How does a small protein hold on to a surface that offers it so few large polar side chains? At the middle of our site are glycines, an alanine, leucines and isoleucines, while a histidine and several acidic residues lie around the edge. A binder has to fit this mixed surface and make up for the water it displaces.

The target is a bacterial response regulatory domain-containing protein: MDGGEVERPDDHSTRARVLLADDHDLVLHKVGRLLDGEFDVIGKVRDGQALIDAAEWLRPDLLIVDISMPIMGGIEAAHRLMESGSKTKIVFLTVHEGSDLIGEALATGALGYVIKSRLASDLIAAARAALAGRLFISPSSLGP

We start from a helical minibinder of 63 residues: MEKLNFQELVAYNAAFREYYKLKREYPEMTKEEYVEKFASVFKENGMDVEKGQRHMRRILARQ

Modelled complex:
């Protein structure tokens, strides 16, 4: 039963630890499945306050966070985390196309901005880029 | 808010990542000092300084 405690020579100890924040179960499930082969999803929360609390407790490498959540949205939560000195990388998820929110999202210092209709094509690339310190923006976010 | 092209978004993002570093190191720096400090960051990253400062002021006003 405890054979795994002695050693765990799996990629679990080398996978980036990811915290997901979205108030929709279908999105949490889909994102979790997309990440399962490469990332360690260590928590799922449903609002920005819960995200701040969980990020402090869990110390994830990466946050994948919806902009529009109840109680506190993703952009506000990201600002608070960055003000507190968090070094966690952030990728935003959004249903919004165009540039209306992208400036506010990127002003948090977040390194990813992914349109939810493009999760299958963009999420892994955005996660990898953010962890490498590089900005990723879904093409449909930029207009022409 | 005025639209930002991709190059401007890169510069804007870089500026705000630096802003959070400065805020941690110099927490008593005023809003105006941040805006002035960032003029060179916008310029070095190819963004129109006044445009960058307008966007920065909007974000800082929410705080």
């Amino acid at each position: 039963m405890d054979g795994g405690e002695v050693e765990r020579p799996d990629d679990h100890s080398t996978r980036a630890r990811v915290l997901l924040a979205d108030d929709h179960d279908l999105v949490l499930h889909k994102v979790g499945r997309l990440l399962d082969g490469e990332f360690d999803v260590i928590g799922k929360v449903r609002d920005g306050q819960a995200l701040i609390d969980a990020a402090e407790w869990l110390r994830p490498d990466l946050l994948i966070v919806d902009i529009s959540m109840p109680i506190m949205g993703g952009i506000e939560a990201a600002h608070r985390l960055m003000e507190s000195g968090s070094k966690t990388k952030i990728v935003f998820l959004t249903v919004h196309e165009g540039s209306d929110l992208i400036g506010e999202a990127l002003a948090t210092g977040a390194l990813g901005y992914v349109i939810k209709s493009r999760l299958a094509s963009d999420l892994i690339a955005a996660a990898r880029a953010a962890l490498a310190g590089r900005l990723f923006i879904s093409p449909s976010s930029l207009g022409p | 808010m005025e639209k930002l092209n991709f190059q401007e978004l890169v510069a804007y993002n870089a500026a705000f990542r630096e802003y959070y570093k400065l805020k941690r190191e110099y927490p008593e720096m005023t809003k105006e000092e941040y805006v002035e400090k960032f003029a060179s960051v916008f310029k070095e990253n190819g963004m129109d300084v006044e445009k960058g400062q307008r966007h920065m002021r909007r974000i800082l006003a929410r705080q």

All the structures and outcomes here are computed, so real binding may differ from what we describe.

The binder's first helix lies across the site, reaching from the target's Ile137 and Leu142, past Ala107, to His79 and Glu83. Its third helix adds contacts around the target's Glu104. Each variant makes one substitution in the binder and is compared with the template, meaning the best design so far.

## Variant 1: position 24

We begin by changing arginine 24 to glutamine, and the modelled interface improves. The arginine, on the first helix, rests against the target's Gly85. Glutamine keeps that contact and adds a hydrogen bond to the backbone of the target's Glu83. Its shorter side chain probably places an amide at a suitable distance from the backbone. This variant becomes the template.

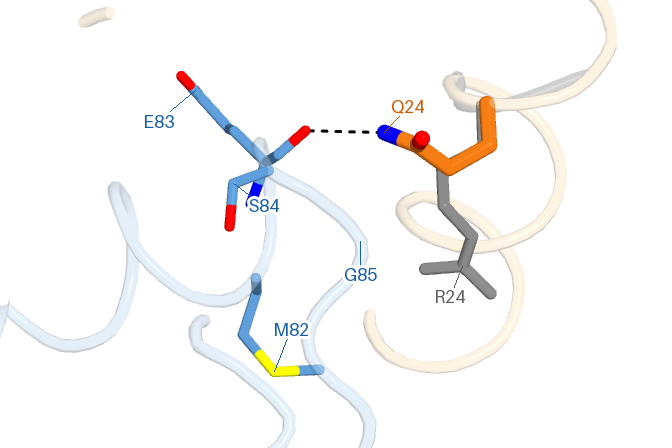
Arginine 24 to glutamine beside Met82, Glu83, Ser84 and Gly85, with the old side chain gray, the new one orange and the target's residues blue. Here and below, any dashes link polar atoms that lie close in one sampled model; the discussion ignores those that don't recur across predictions.

## Variant 2: position 12

With tyrosine 12 to leucine, the binder is predicted to bind more tightly. On the first helix, the tyrosine covers the target's Gly103 and Ala107, whereas leucine touches only Gly103. Elsewhere, the binder's Gln63 comes into contact with the target's His79. A smaller nonpolar side chain may let the binder settle more comfortably against the target's helix. We carry Leu12 forward.

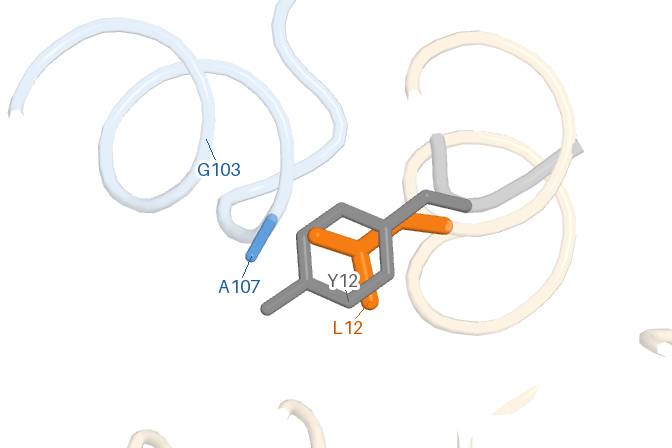
Tyrosine 12 to leucine, with the target's Gly103 and Ala107.

## Variant 3: position 16

One helical turn along, phenylalanine 16 to leucine makes binding much less likely, by the model. Both side chains lie against the target's Ala107, so the contacts alone don't explain the difference. Perhaps a broad, flat ring covers the small alanine in a way that leucine cannot. Phe16 stays.

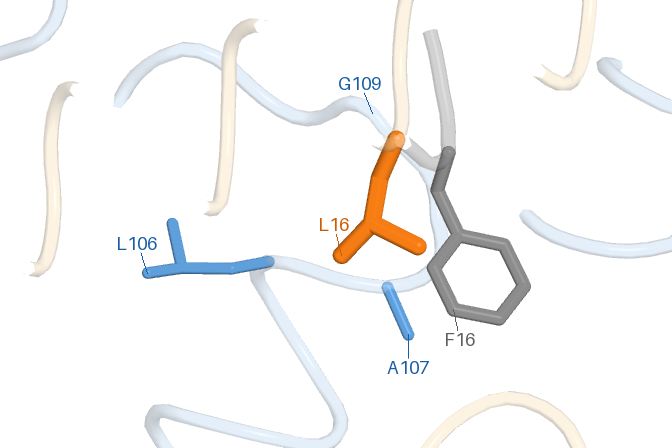
Phenylalanine 16 to leucine, near the target's Leu106, Ala107 and Gly109.

## Variant 4: position 6

The same exchange early in the first helix, phenylalanine 6 to leucine, improves the modelled interface. The ring leans on the target's Ile137, while leucine only grazes Ile137 and Leu142. Lighter contact gives no obvious reason for a gain, though this nonpolar patch may accommodate a flexible side chain more easily than a ring. Leu6 joins the template.

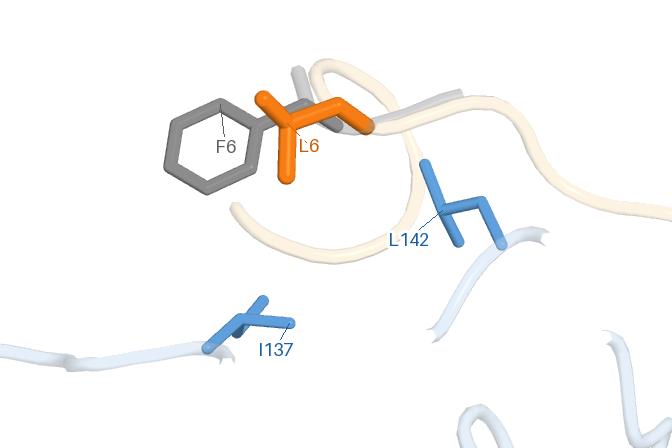
Phenylalanine 6 to leucine, facing the target's Ile137 and Leu142.

## Variant 5: position 1

Changing methionine 1 to arginine leaves predicted binding about the same. At the loose start of the chain, methionine brushes the target's Glu104, and arginine brushes Asp100 instead. A positive charge near an acid sounds attractive, but no salt bridge appears, and an exposed, mobile end probably contributes little. We keep Met1.

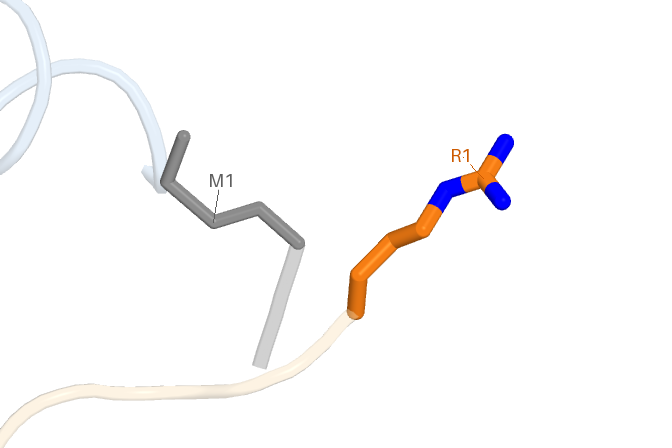
Methionine 1 to arginine, with the old binder laid onto the new pose and no target residue close enough to draw.

## Variant 6: position 38

Phenylalanine 38 to leucine gives a variant that is predicted to bind more tightly. This position is on the second helix, and neither side chain has a lasting contact with the target. The effect is presumably indirect, perhaps through the way the binder's helices fit together. The template now includes Leu38.

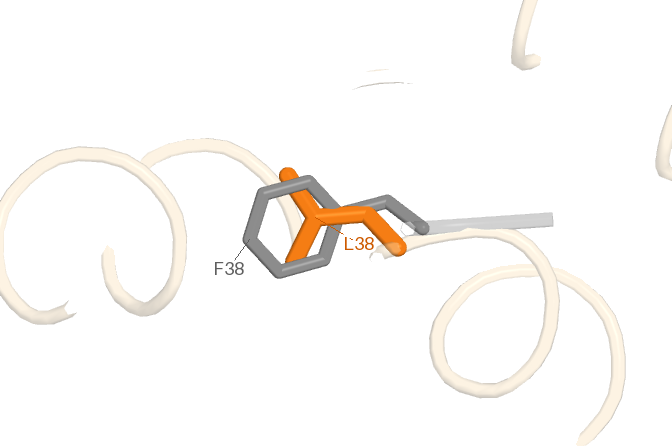
Phenylalanine 38 to leucine, with no target residue near enough to be shown.

## Variant 7: position 63

At the end of the chain, glutamine 63 to leucine leaves the modelled interface essentially as good as before. In the current template, the glutamine both touches the target's His79 and forms a hydrogen bond with it. Leucine preserves the touch but cannot make the bond, which suggests that this exposed bond is worth little. Gln63 remains.

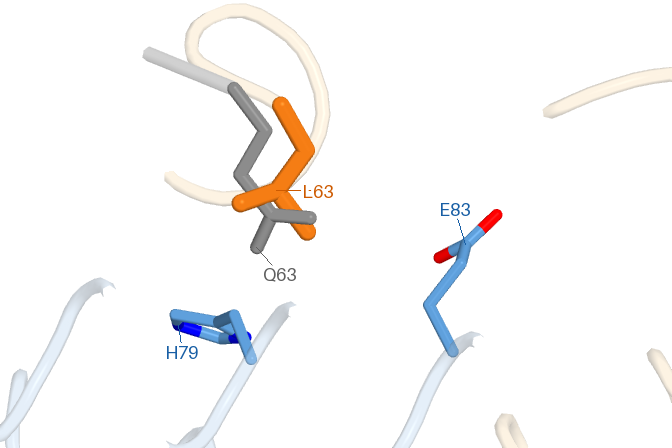
Glutamine 63 to leucine, next to the target's His79 and Glu83.

## Variant 8: position 13

Asparagine 13 to aspartate makes the binder far less likely to bind, by the model. From the middle of the first helix, the asparagine forms hydrogen bonds with the backbone of the target's Leu106 and Ala110, and nestles against Leu106 and Leu135. With aspartate, the model cannot place the binder reliably.

The two side chains have almost the same shape, but only the amide can donate hydrogen bonds. Aspartate probably brings an unpartnered negative charge up to backbone oxygens. We retain Asn13.

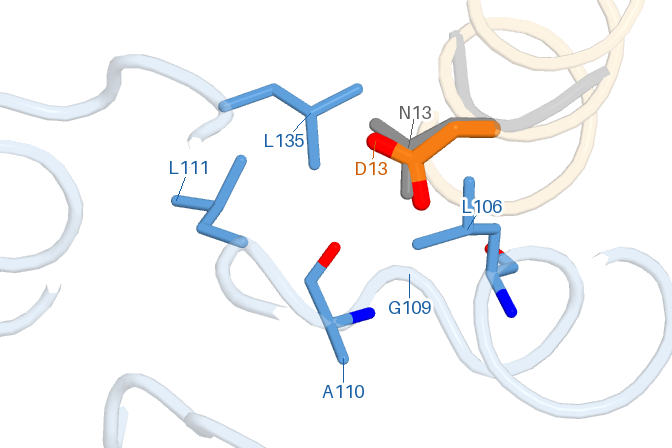
Asparagine 13 to aspartate, with the variant laid onto the earlier design's pose beside the target's Leu106, Ala110 and Leu135.

## Variant 9: position 6

When we change leucine 6 to isoleucine, predicted binding holds steady. In this template the leucine sits against the target's Leu142, and isoleucine does likewise. Moving the branch point of the side chain seems to matter little here. The template keeps Leu6.

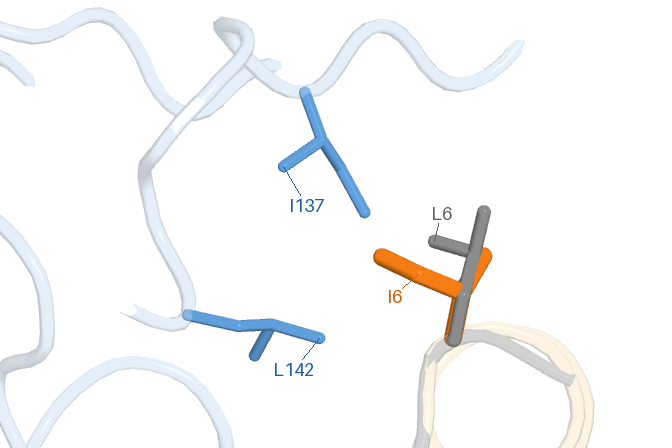
Leucine 6 to isoleucine, with the target's Ile137 and Leu142.

## Variant 10: position 17

With arginine 17 to lysine, the modelled interface deteriorates sharply. The arginine reaches from the first helix across the target's Gly109 and Leu111. Lysine touches only Gly109, and the binder's Asn13 also loses contact with the target's Leu135. Since both residues are positive, the likely difference is arginine's longer reach and flat guanidinium group, which can lie along the target's loop. Arg17 stays.

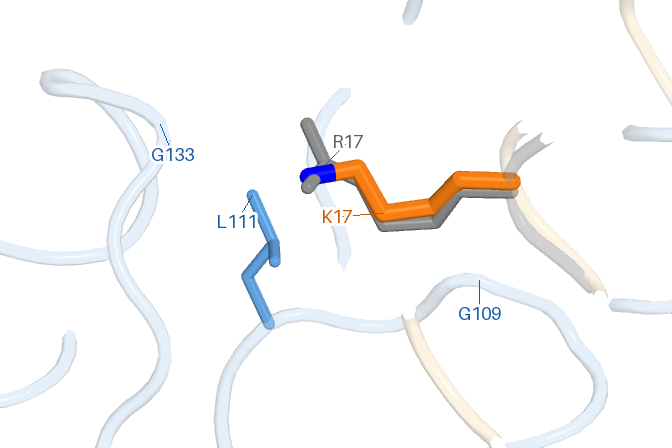
Arginine 17 to lysine, near the target's Gly109, Leu111 and Gly133.

## Variant 11: position 13

A variant carrying asparagine 13 to proline is predicted to bind much more weakly. The binder adopts a different pose, with proline against the target's Gly103, Leu106 and Ala107, and the hydrogen bonds to the target's backbone are gone. Proline has no donor to offer, and it also tends to distort a helix. The template is unchanged.

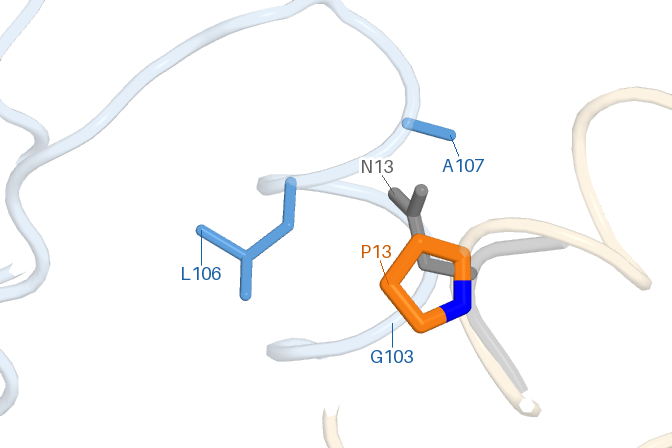
Asparagine 13 to proline, with the old binder laid onto the new pose and the target's Gly103, Leu106 and Ala107 drawn.

## Variant 12: position 16

Phenylalanine 16 to tyrosine makes the modelled interface deteriorate badly. The ring still meets the target's Ala107, and the binder's Val10 picks up the target's Leu135. However, the binder's Leu12, Gln24 and Gln63 lose their respective links to the target's Gly103, Glu83 backbone and His79. Such scattered changes suggest that the added hydroxyl fits poorly and nudges the whole binder. We keep phenylalanine.

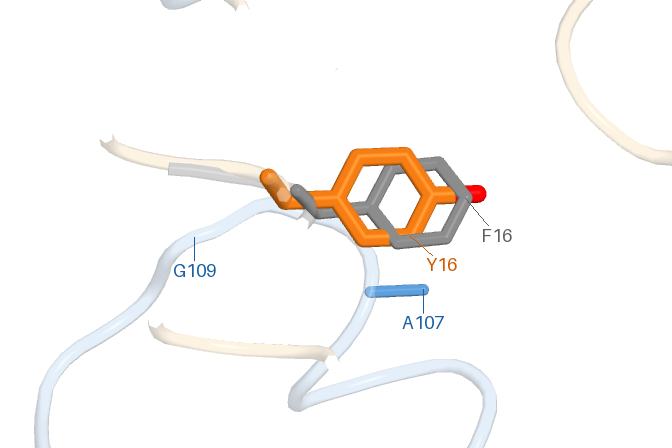
Phenylalanine 16 to tyrosine, beside the target's Ala107 and Gly109.

## Variant 13: position 16

For phenylalanine 16 to isoleucine, the prediction is weaker binding. Contact with the target's Ala107 survives, and the binder's Val10 again reaches the target's Leu135. But the binder's Leu9 lifts away from the target's Ile102 and Leu106, and its Leu12 from Gly103. The setback is milder than with leucine or tyrosine, yet all of them suggest that a plain aromatic ring seats this helix best. Phe16 is retained.

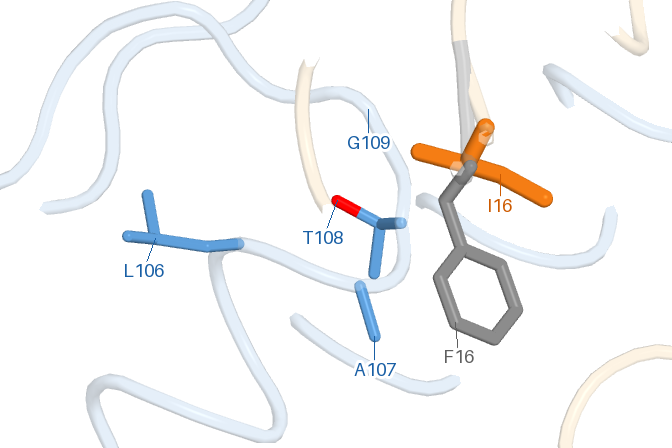
Phenylalanine 16 to isoleucine, with the target's Leu106, Ala107, Thr108 and Gly109.

## Variant 14: position 63

By the model, glutamine 63 to histidine leaves the binder about as likely to bind. Like leucine, histidine stays against the target's His79 without the glutamine's hydrogen bond. This end of the chain appears to tolerate quite different chemistry, and we stay with Gln63.

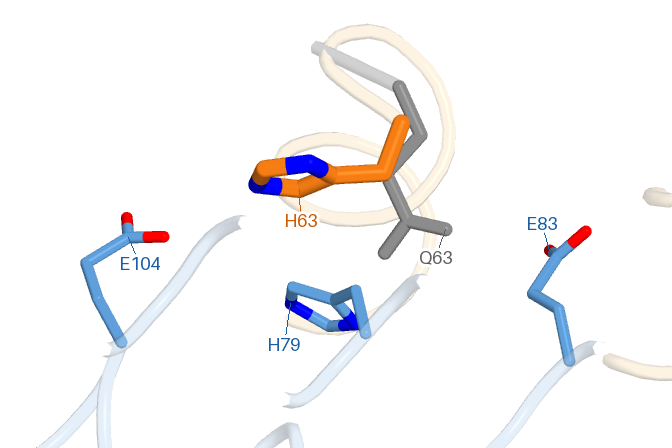
Glutamine 63 to histidine, near the target's His79, Glu83 and Glu104.

## Variant 15: position 6

Leucine 6 to methionine brings no real change in predicted binding. The longer methionine reaches the target's Ile137 as well as Leu142, but the added contact yields no clear benefit. Several nonaromatic, hydrophobic side chains seem to serve this patch equally well. Leu6 remains in the template.

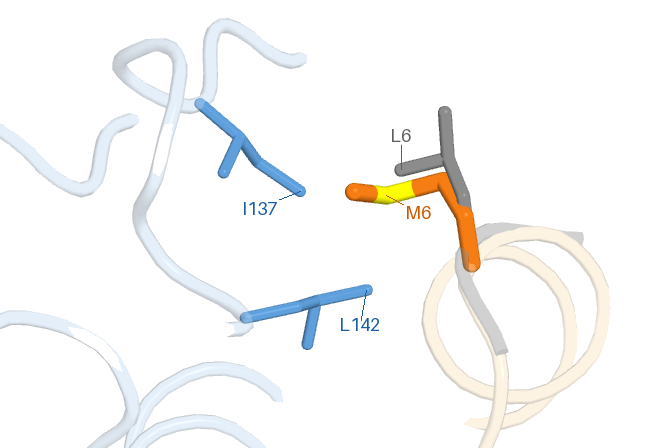
Leucine 6 to methionine, facing the target's Ile137 and Leu142.

## Variant 16: position 20

Binding becomes far less likely, by the model, when we change tyrosine 20 to arginine. On the first helix, the tyrosine lies among the target's Met82, Glu83 and Thr108 and forms a hydrogen bond with His79. The arginine variant has no dependable placement on the target. Even with a glutamate nearby, a flexible, charged chain is probably a poor replacement for a ring that fills the space and positions a hydroxyl. Tyr20 stays.

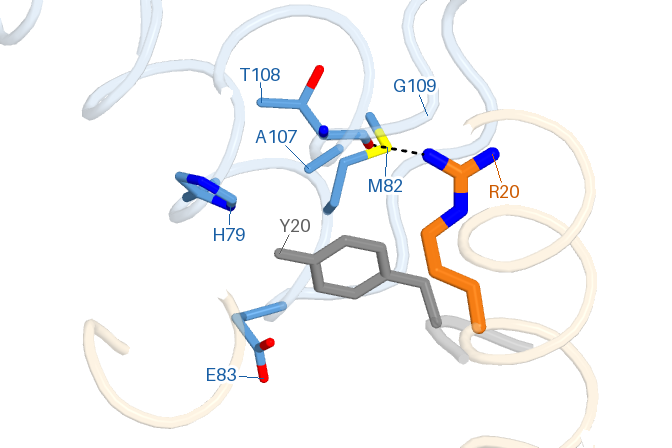
Tyrosine 20 to arginine, among target residues including His79, Met82, Glu83 and Thr108.

## Variant 17: position 23

After lysine 23 to histidine, the modelled interface is neither better nor worse to any real extent. The lysine, late in the first helix, forms a salt bridge with the target's Glu83, which histidine only skims. Water competes well for exposed charges, and that may be why the bridge is dispensable. We keep Lys23.

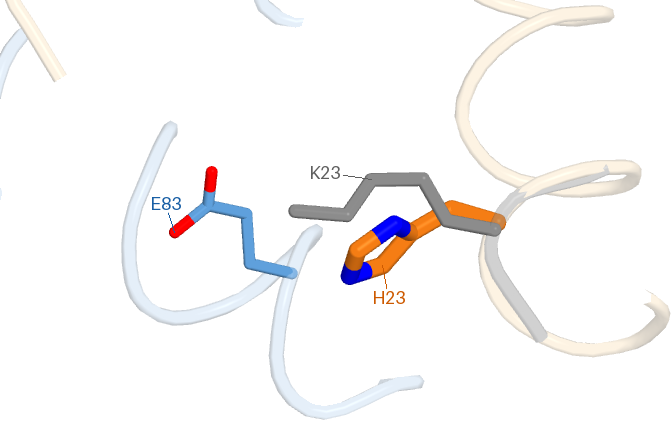
Lysine 23 to histidine, opposite the target's Glu83.

## Variant 18: position 12

The substitution of leucine 12 to lysine is predicted to weaken binding greatly. Leucine covers the target's Gly103, while lysine finds no stable partner, and the binder's Gln63 slips away from the target's His79. The charged side chain probably prefers water, leaving bare a spot that both tyrosine and leucine cover. Leu12 is kept.

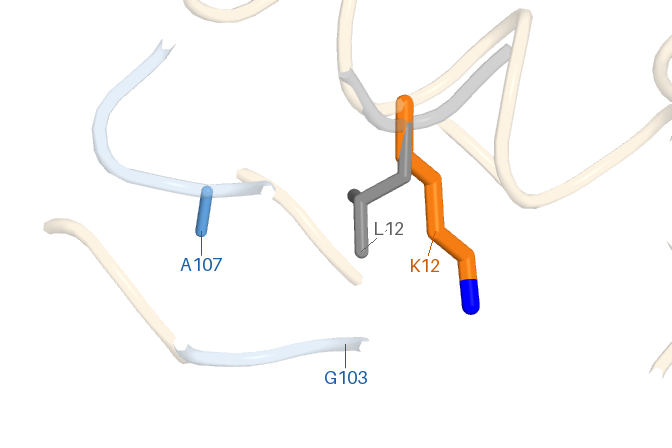
Leucine 12 to lysine, with the target's Gly103 and Ala107.

## Variant 19: position 13

With asparagine 13 to alanine, the binder is much less likely to bind, by the model, and no trustworthy arrangement of the complex emerges. Alanine is neutral and suits a helix, so neither charge nor a kink is a likely cause. What it shares with aspartate and proline is the lack of a side-chain donor for the backbone of the target's Leu106 and Ala110. The template keeps Asn13.

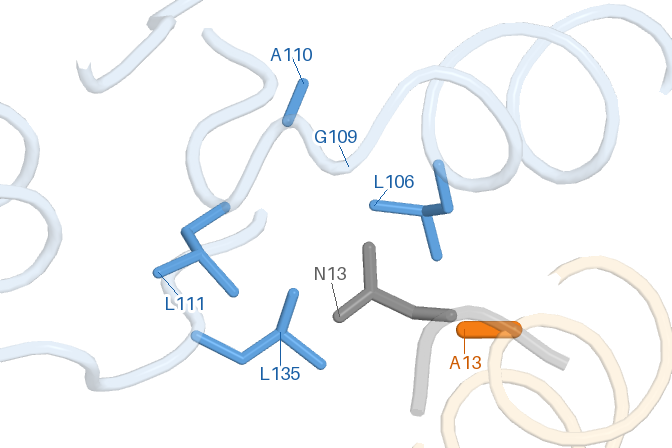
Asparagine 13 to alanine, with the variant laid onto the earlier design's pose near the target's Leu106, Ala110 and Leu135.

## What the predictions favor

The best design carries arginine 24 to glutamine, tyrosine 12 to leucine, phenylalanine 6 to leucine and phenylalanine 38 to leucine. It is predicted to bind much more tightly than the starting design, and the model is confident of its interface.

Its sequence is: MEKLNLQELVALNAAFREYYKLKQEYPEMTKEEYVEKLASVFKENGMDVEKGQRHMRRILARQ

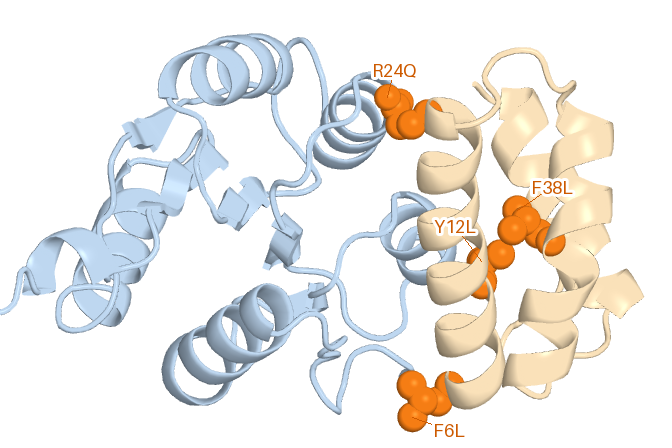
The whole final complex, with the target pale blue, the binder pale orange and the side chains that differ from the start as orange spheres.

The predictions favor an interface carried by one face of the binder's first helix. Position 13 wants asparagine, whose amide bonds to the backbone of the target's Leu106 and Ala110. Position 16 wants phenylalanine over the target's Ala107, and position 17 wants arginine along the target's Gly109 and Leu111. Tyrosine at 20 suits the space between the target's His79, Met82, Glu83 and Thr108.

Around these, the model prefers leucine at 12 over the target's Gly103, glutamine at 24 for the target's Glu83 backbone, and leucine, isoleucine or methionine at 6 near the target's Leu142. Away from the interface, it prefers leucine to phenylalanine at 38. The binder's Leu9 and Ile59 add nonpolar contacts, and its Lys3 and Arg62 pair with the target's Asp100 and Glu104, although their importance is untested. Positions 1, 23 and 63 tolerate the changes tried.

The predictions warn against putting a charge at 12, 13 or 20, giving up the amide at 13, and trusting near look-alikes such as tyrosine at 16 or lysine at 17. At the center of this site, they favor exact shape and well-placed hydrogen bonds to the target's backbone.